Target, an EthD domain-containing protein from Pleosporales (the sequence may cover just one domain): MTTTPAKPGVIVTVLYKRTPNLHFNLSYYLSHHFPLAKKLWEPHGMTDGYMVVPKPDSEFAYTVTMHWKDIQAWEEATGDQEEMAELTGDVKNFTNEMPVFVVGNVVS

Starting design, an 81-residue minibinder: NETLEEALARVRRFVDRLLDNVIYFLRQYGPDYDREELEGLLESGDDDDDDDDEIAFYIRFYRQFLDYYYREARELEREAQ

Predicted starting complex, target first:
């Protein structure tokens, strides 16, 4: 039995640029950071998350696409002091690249 | 169905909360910044190229995040006038 996911109100895209000095531990991300983010953020309203490895000629080495119920869910999650400290503190365990966040309202 | 004023109030509250969260987060690495000290660091735009400086990395991380919402707040203020 398959279900159609509800349309998200907000999509957040996280971008990691392909730079000469990039270090990105994908294994750690998939086994630790991504599960941690899902555990902490799904209760606030993150409905889907996708870790993406773009083609080698892309200017982005990795991207993450997150679906959120609405902007309030995203702000509740990222405004949680302890949870955000835990997630932010884990970033240096998998990358030296400053992520870029694009937060957008879904309009179609 | 958020109104323009509701959106502005929400963004302002979120920025305030996020500033407090940054102070909380950085405290574990030594510094105990107050709000004015942190805002000064974020406004200076001081980018430290030292990749081994964890505090500088996290300040840059959070500044990017806060700059996004500061811009959103200014845009909403302009539209509300």
């Amino acid at each position: 039995m398959t279900t159609t996911p509800a349309k998200p109100g907000v999509i957040v895209t996280v971008l990691y640029k392909r730079t000469p000095n990039l270090h990105f531990n994908l294994s750690y991300y998939l086994s630790h950071h991504f599960p941690l983010a899902k555990k902490l953020w799904e209760p606030h309203g993150m409905t889907d998350g996708y870790m993406v490895v773009p083609k080698p000629d892309s200017e982005f080495a990795y991207t993450v696409t997150m679906h959120w119920k609405d902007i309030q869910a995203w702000e509740e999650a990222t405004g949680d002091q302890e949870e955000m400290a835990e997630l932010t503190g884990d970033v240096k365990n998998f990358t030296n690249e400053m992520p870029v966040f694009v937060v957008g309202n879904v309009v179609s | 169905n958020e109104t323009l004023e509701e959106a502005l109030a929400r963004v302002r509250r979120f920025v305030d909360r996020l500033l407090d969260n940054v102070i909380y987060f950085l405290r574990q690495y030594g510094p105990d910044y107050d709000r004015e000290e942190l805002e000064g660091l974020l406004e200076s735009g001081d980018d430290d190229d030292d990749d081994d400086d964890e505090i500088a990395f996290y300040i840059r991380f959070y500044r990017q995040f806060l700059d996004y919402y500061y811009r959103e707040a200014r845009e909403l203020e302009r539209e509300a006038q």

The site spans a mostly helical stretch of the target, from Ile71 to Lys92, and the neighboring loop and strand, from Met98 to Val103. Binder helix 1 runs along target Glu75, Gly79, Gln81 and Ala85. Binder helix 3 lays a row of aromatic side chains over target Trp74, Thr88, Met98, Phe101 and Val103.

All structures and changes in binding described here are computed, and none has been checked by experiment. Each design mutates the binder that is best so far, called the template.

Design 1 carries p.Phe65Leu in helix 3, where the phenylalanine lies against target Trp74, Thr78 and Phe101. The mutation is predicted to improve binding. Leucine keeps only the Phe101 contact, while binder Phe57 now reaches target Asn96 and binder Gln64 settles against Phe101. The smaller side chain may let its neighbors seat better. This design becomes the template.

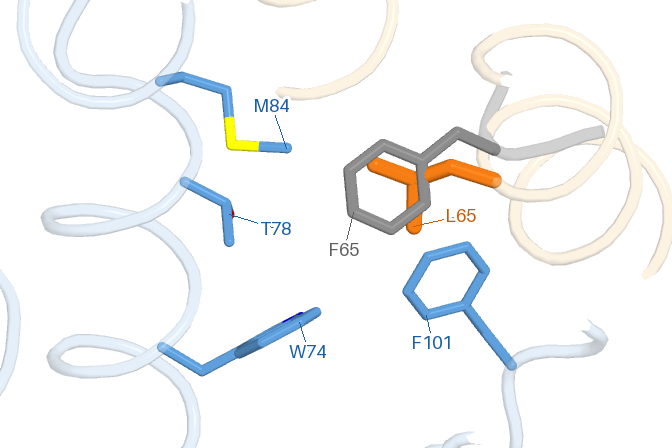
Binder p.Phe65Leu, with the old side chain in gray, the new one in orange, and target Trp74, Thr78, Met84 and Phe101 in blue. Only one of the repeated predictions is pictured each time, with dashes for its possible hydrogen bonds; the discussion ignores those that don't recur across predictions.

Design 2 makes p.Phe25Leu in helix 1, replacing a ring that covers target Ala85, Thr88 and Gly89. Predicted affinity decreases. Leucine reaches only Ala85, and binder Tyr62 loses its hydrogen bond to target Thr88, although binder Gln64 gains bonds to the target backbone. In this template, the ring's broader coverage seems to matter. The mutation is dropped.

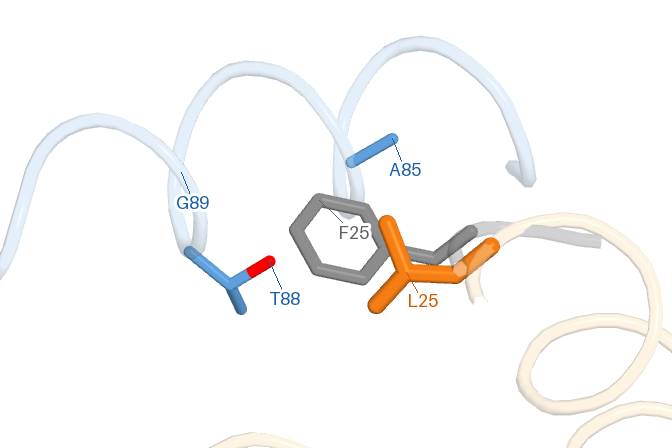
Binder p.Phe25Leu beside target Ala85, Thr88 and Gly89.

Design 3 introduces p.Asn21Ala. This helix 1 asparagine rests on target Gln81 and hydrogen-bonds both to it and to the backbone of target Gly79. The change is computed to be unfavorable. Alanine still touches Gln81, but a methyl group cannot form hydrogen bonds, which likely accounts for the cost. The template keeps Asn21.

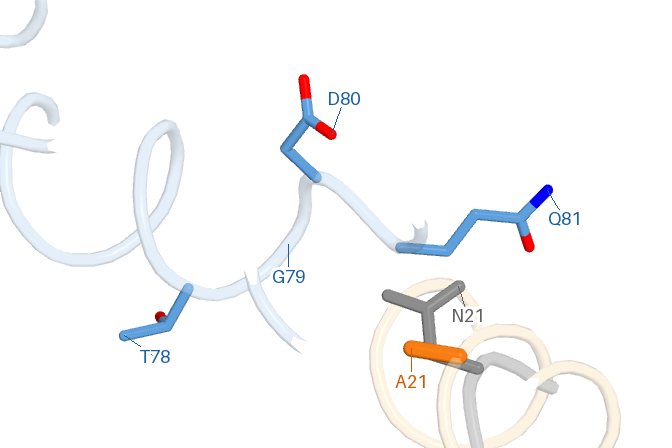
Binder p.Asn21Ala with target Thr78, Gly79, Asp80 and Gln81.

In design 4, p.Tyr69Asn replaces a helix 3 tyrosine that hydrogen-bonds to target Trp74. This is predicted to weaken binding greatly. Asparagine makes no lasting contact with the target, and binder Tyr68 loses its bond to the backbone of target Val103. The amide is probably too short to span the distance the tyrosine covers. The template is unchanged.

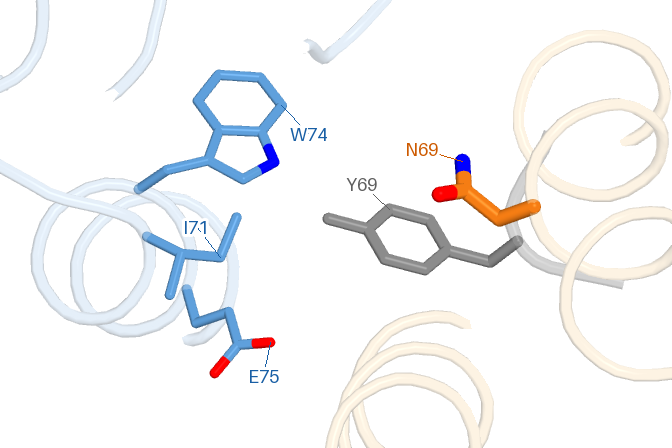
Binder p.Tyr69Asn near target Ile71, Trp74 and Glu75.

Design 5 carries p.Tyr24Leu, at a helix 1 position that leans on target Gln81 and Glu82. Predicted affinity increases. Leucine touches Gln81 alone, and nearby contacts shift. Binder Phe14 gains target Gly79 and binder Tyr58 gains target Ala85, while binder Phe25 leaves target Thr88 and Gly89, and binder Asn21 gives up its bond to Gln81. Less bulk at this edge may allow the helices to settle differently. This is the new template, with Leu24 and Leu65.

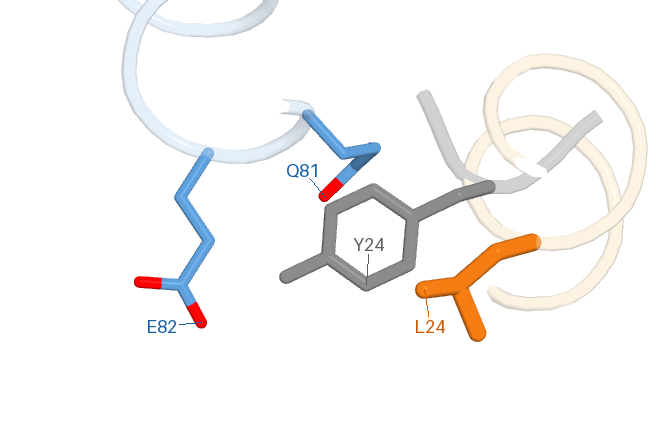
Binder p.Tyr24Leu next to target Gln81 and Glu82.

Design 6 combines p.Asn21Leu and p.Phe57Asn. The asparagine bonds to the backbone of target Gly79 and touches Gln81, and the helix 3 phenylalanine sits among target Val91, Lys92, Asn96 and Met98. The pair is predicted to be strongly deleterious. No reliable bound arrangement emerges, so new contacts cannot be assigned. Removing a hydrogen bond on one helix and hydrophobic packing on the other is a plausible cause, but the effects cannot be separated. Neither mutation is kept.

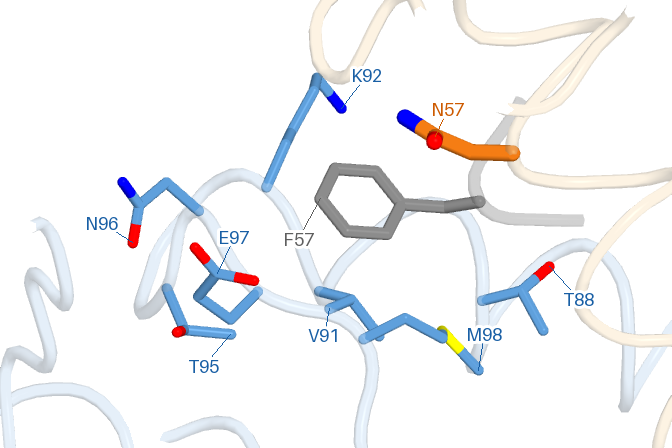
Binder p.Phe57Asn, with the variant laid onto the template's pose, among target residues including Val91, Lys92, Asn96 and Met98.

Design 7 pairs p.Val15Ile with p.Phe25Leu, both in helix 1. The valine has no persistent target contact, and the phenylalanine now touches only target Ala85. Together they are predicted to strengthen binding. Binder Ile15 also stays off the target, and Leu25 preserves the Ala85 contact. Binder Phe57 gains target Thr88 and binder Phe61 gains target Pro99, while binder Glu54 loses its salt bridge to target Lys92. Leucine may cost less than in design 2 because the ring has already lost its wider contacts, or isoleucine may improve the binder's own packing. Neither can be credited alone, and both enter the template.

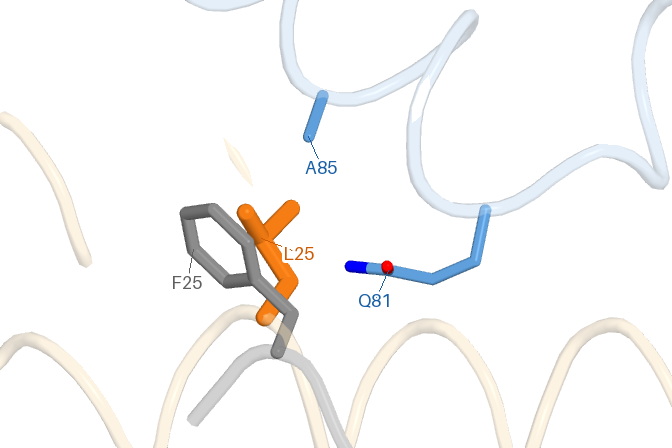
Binder p.Phe25Leu with target Gln81 and Ala85.

Design 8 makes p.Gln64Val in helix 3. The glutamine hydrogen-bonds to the backbone of target Pro99 and Phe101 and lies against the latter. The mutation is predicted to impair binding. Valine makes nonpolar contact with target Met98 and Phe101, but the backbone bonds are gone and binder Leu65 comes away from target Trp74. The new packing apparently does not repay these losses, and a β-branched residue may also suit the helix less well. The template retains Gln64.

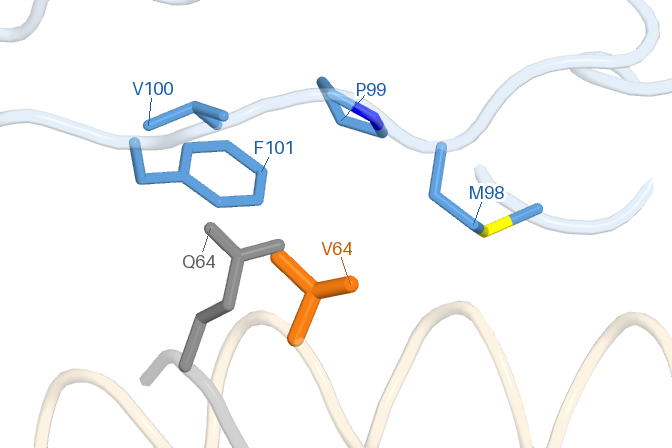
Binder p.Gln64Val alongside target Met98, Pro99, Val100 and Phe101.

In design 9, p.Phe14Arg replaces a helix 1 ring that lies across target Glu75, Thr78 and Gly79. Predicted affinity decreases sharply. Arginine touches Glu75 and hydrogen-bonds to its backbone and to Thr78, but it leaves Gly79, and binder Arg10 no longer rests against Glu75. A flexible, charged chain is probably a poor substitute for a flat ring on this surface, even with added hydrogen bonds. The design is set aside.

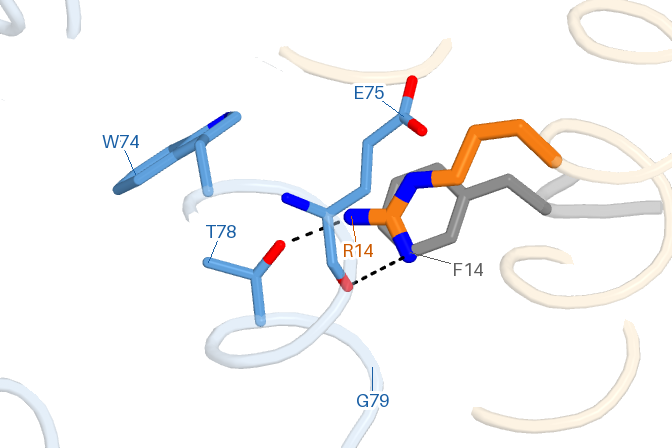
Binder p.Phe14Arg facing target Trp74, Glu75, Thr78 and Gly79.

Design 10 carries p.Glu2Arg and p.Phe14His. The glutamate, in the binder's opening loop, only grazes target Gln72, while the phenylalanine covers target Glu75, Thr78 and Gly79. The combination is computed to be unfavorable. Binder Arg2 finds no stable partner on the target, and His14 holds only the Glu75 contact. A smaller, more polar ring likely covers this patch less well, in line with design 9, though the charge reversal could contribute. The template stands.

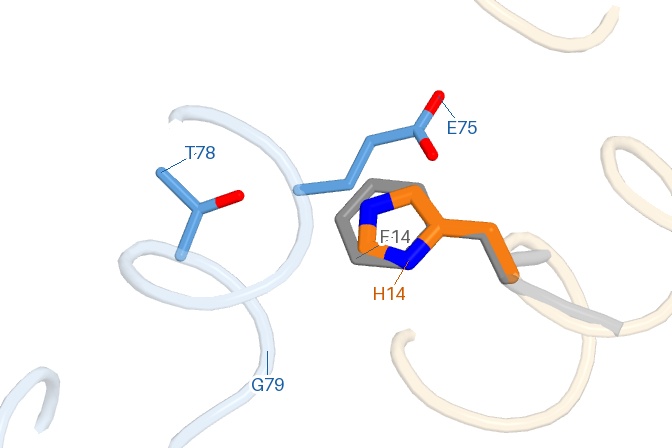
Binder p.Phe14His with target Glu75, Thr78 and Gly79.

Design 11 joins p.Gln64Ala to the reversion p.Leu65Phe. In the template, the glutamine bonds to the backbone of target Pro99 and Phe101, and the leucine touches target Trp74. The pair is predicted to be neutral. Alanine only skims the target, whereas phenylalanine spreads over target Trp74, Thr78, Met84 and Phe101. Broader packing may offset the lost bonds, and the ring may fit better beside alanine than beside the original glutamine. The template keeps Gln64 and Leu65.

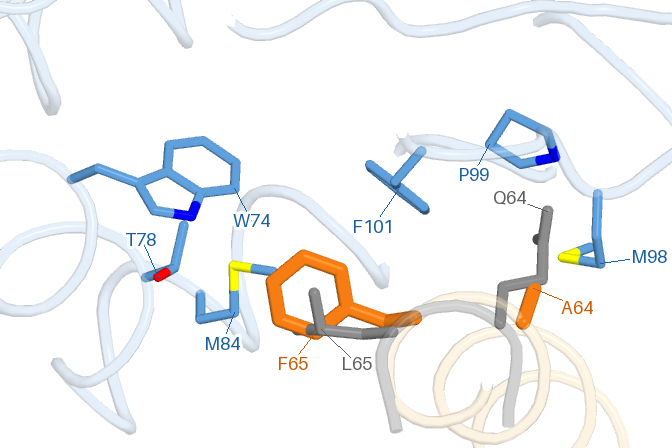
Binder p.Leu65Phe and p.Gln64Ala, with the old binder laid onto the new pose, near target Trp74, Thr78, Met84, Met98, Pro99 and Phe101.

Design 12 introduces p.Glu54Asp in helix 3, where the glutamate now just brushes target Lys92. Predicted affinity is essentially unchanged. Aspartate has the same charge and the same marginal contact, so its shorter reach probably matters little. The mutation is not carried forward.

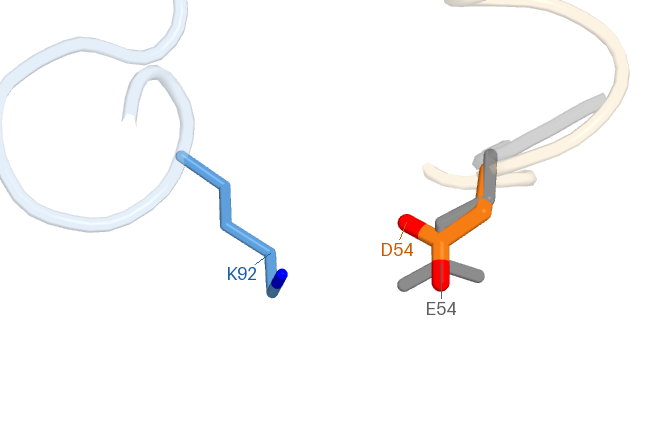
Binder p.Glu54Asp beside target Lys92.

Design 13 makes p.Tyr69Arg. In the current template, this tyrosine lies against target Glu75 and hydrogen-bonds to it. The change is predicted to impair binding severely. Arginine forms a salt bridge with Glu75, but binder Phe14 loses its contact with target Gly79, binder Arg17 loses its bond to that residue's backbone, and binder Phe57 leaves target Thr88. Together with design 4, this suggests that a polar group is not enough without the tyrosine's rigid bulk. Binder Tyr69 stays.

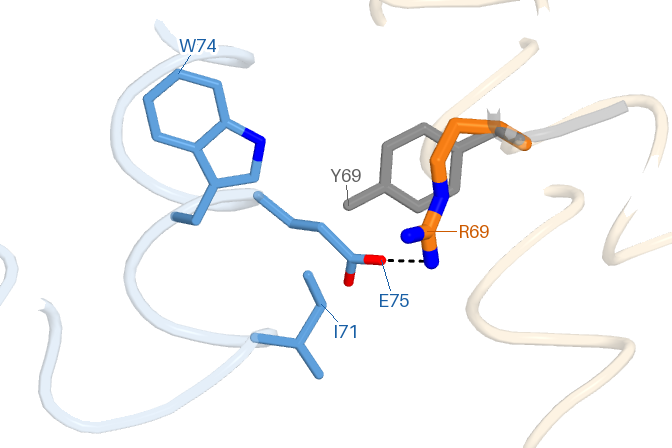
Binder p.Tyr69Arg near target Ile71, Trp74 and Glu75.

In design 14, p.Leu4Pro alters a residue early in helix 1 that has no sustained contact with the target. The mutation is predicted to be neutral. Proline makes no such contact either. It usually disrupts helices, but is often tolerated in the first turn, which may explain the result. The template remains as it is.

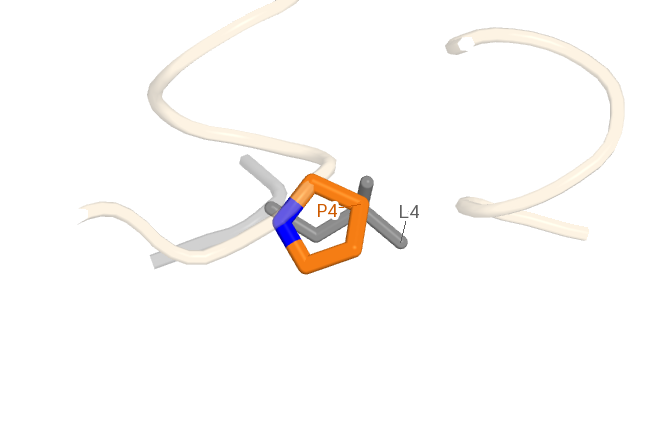
Binder p.Leu4Pro, with no target residue close enough to draw.

Design 15 carries p.Arg10Met, replacing a helix 1 arginine that lies along target Glu75 and forms a salt bridge with it. This is computed to be highly unfavorable. The binder adopts a different pose, with the methionine against target Lys92 and Asn96. The charge pair likely helps to align helix 1 on the target, a role an uncharged chain cannot fill. The template keeps Arg10.

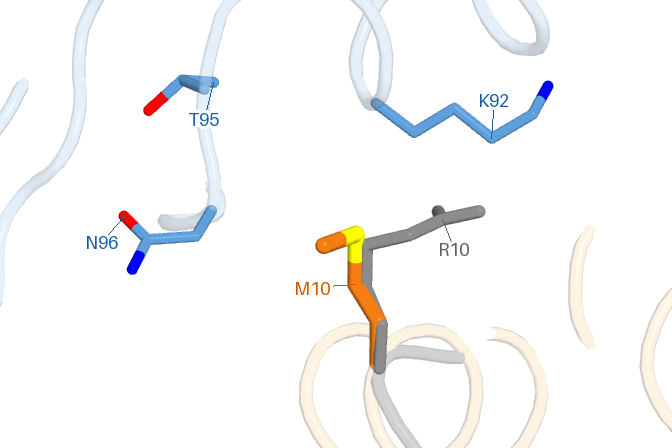
Binder p.Arg10Met, with the old binder laid onto the new pose, beside target Lys92, Thr95 and Asn96.

Design 16 makes p.Glu79Ala near the end of helix 3, where the glutamate has no regular partner on the target. Predicted affinity holds about level. Alanine likewise stays clear of the interface and suits a helix, so little is presumably disturbed. The mutation is not adopted.

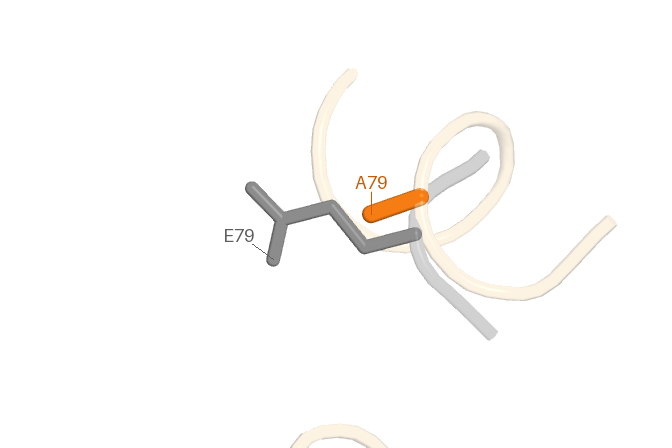
Binder p.Glu79Ala, with no target residue within drawing range.

Design 17 combines p.Asp20Arg in helix 1 with p.Ile55Val in helix 3. Neither original residue consistently touches the target. The pair is computed to have no appreciable effect on binding. The replacements also remain outside the interface, which is probably why a charge reversal and a small loss of bulk are tolerated together. The template is unchanged.

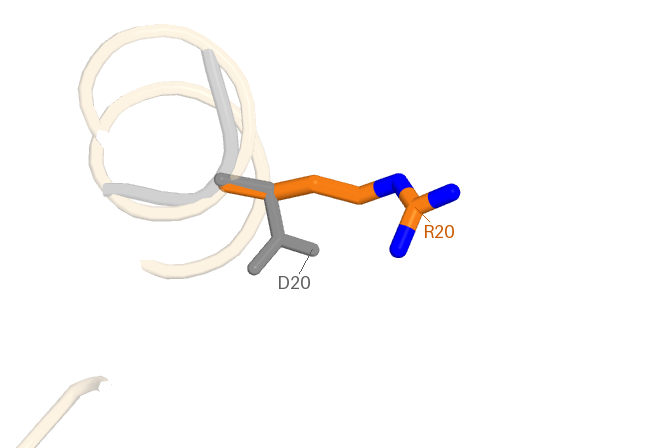
Binder p.Asp20Arg, with no target residue near enough to show.

The best binder overall is design 7, which carries p.Val15Ile, p.Tyr24Leu, p.Phe25Leu and p.Phe65Leu. It is predicted to bind far better than the starting design, and its interface is modelled with confidence.

Final sequence: NETLEEALARVRRFIDRLLDNVILLLRQYGPDYDREELEGLLESGDDDDDDDDEIAFYIRFYRQLLDYYYREARELEREAQ

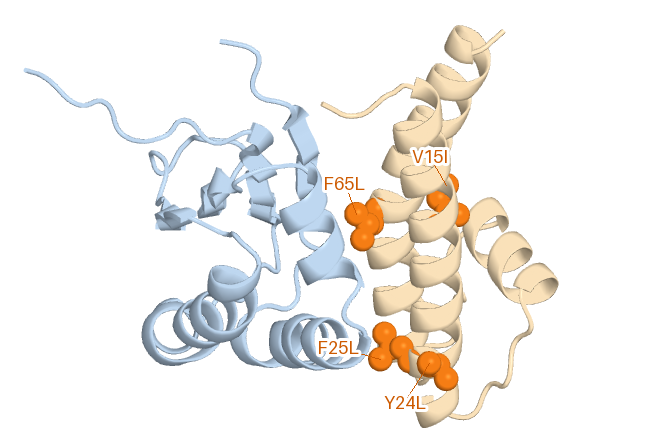
The final complex, with the target in pale blue, the binder in pale orange, and side chains that differ from the start as orange spheres.

Around target Glu75, the predictions favor binder Arg10 for a salt bridge, Phe14 for flat nonpolar cover that extends to target Gly79, and Tyr69 for packing combined with a hydrogen bond. Each single mutation tried at these positions carries a large predicted cost, even when it adds a hydrogen bond or salt bridge.

Where the target exposes its backbone, the predictions favor polar side chains that can bond to it: binder Arg17 and Asn21 at target Gly79, and binder Gln64 at target Pro99 and Phe101. Binder Phe57, Tyr58, Phe61, Tyr62 and Tyr68 supply aromatic cover over target Met84, Thr88, Val91, Met98 and Val103, although neither these rings nor Arg17 is tested alone.

Leucine is favored over the starting ring at binder positions 24 and 65, though phenylalanine at 65 is tolerated beside alanine at 64. Leucine at 25 depends on context, appearing in an improved design only alongside binder Leu24 and Ile15. The changes tried at binder positions 4, 20, 54, 55 and 79, at or beyond the edge of the interface, bring no predicted gain. The predictions argue against removing the charge at binder position 10, putting polar or charged replacements in place of Phe14 or Tyr69, and exchanging the amide at 21 or 64 for a nonpolar side chain without a compensating change.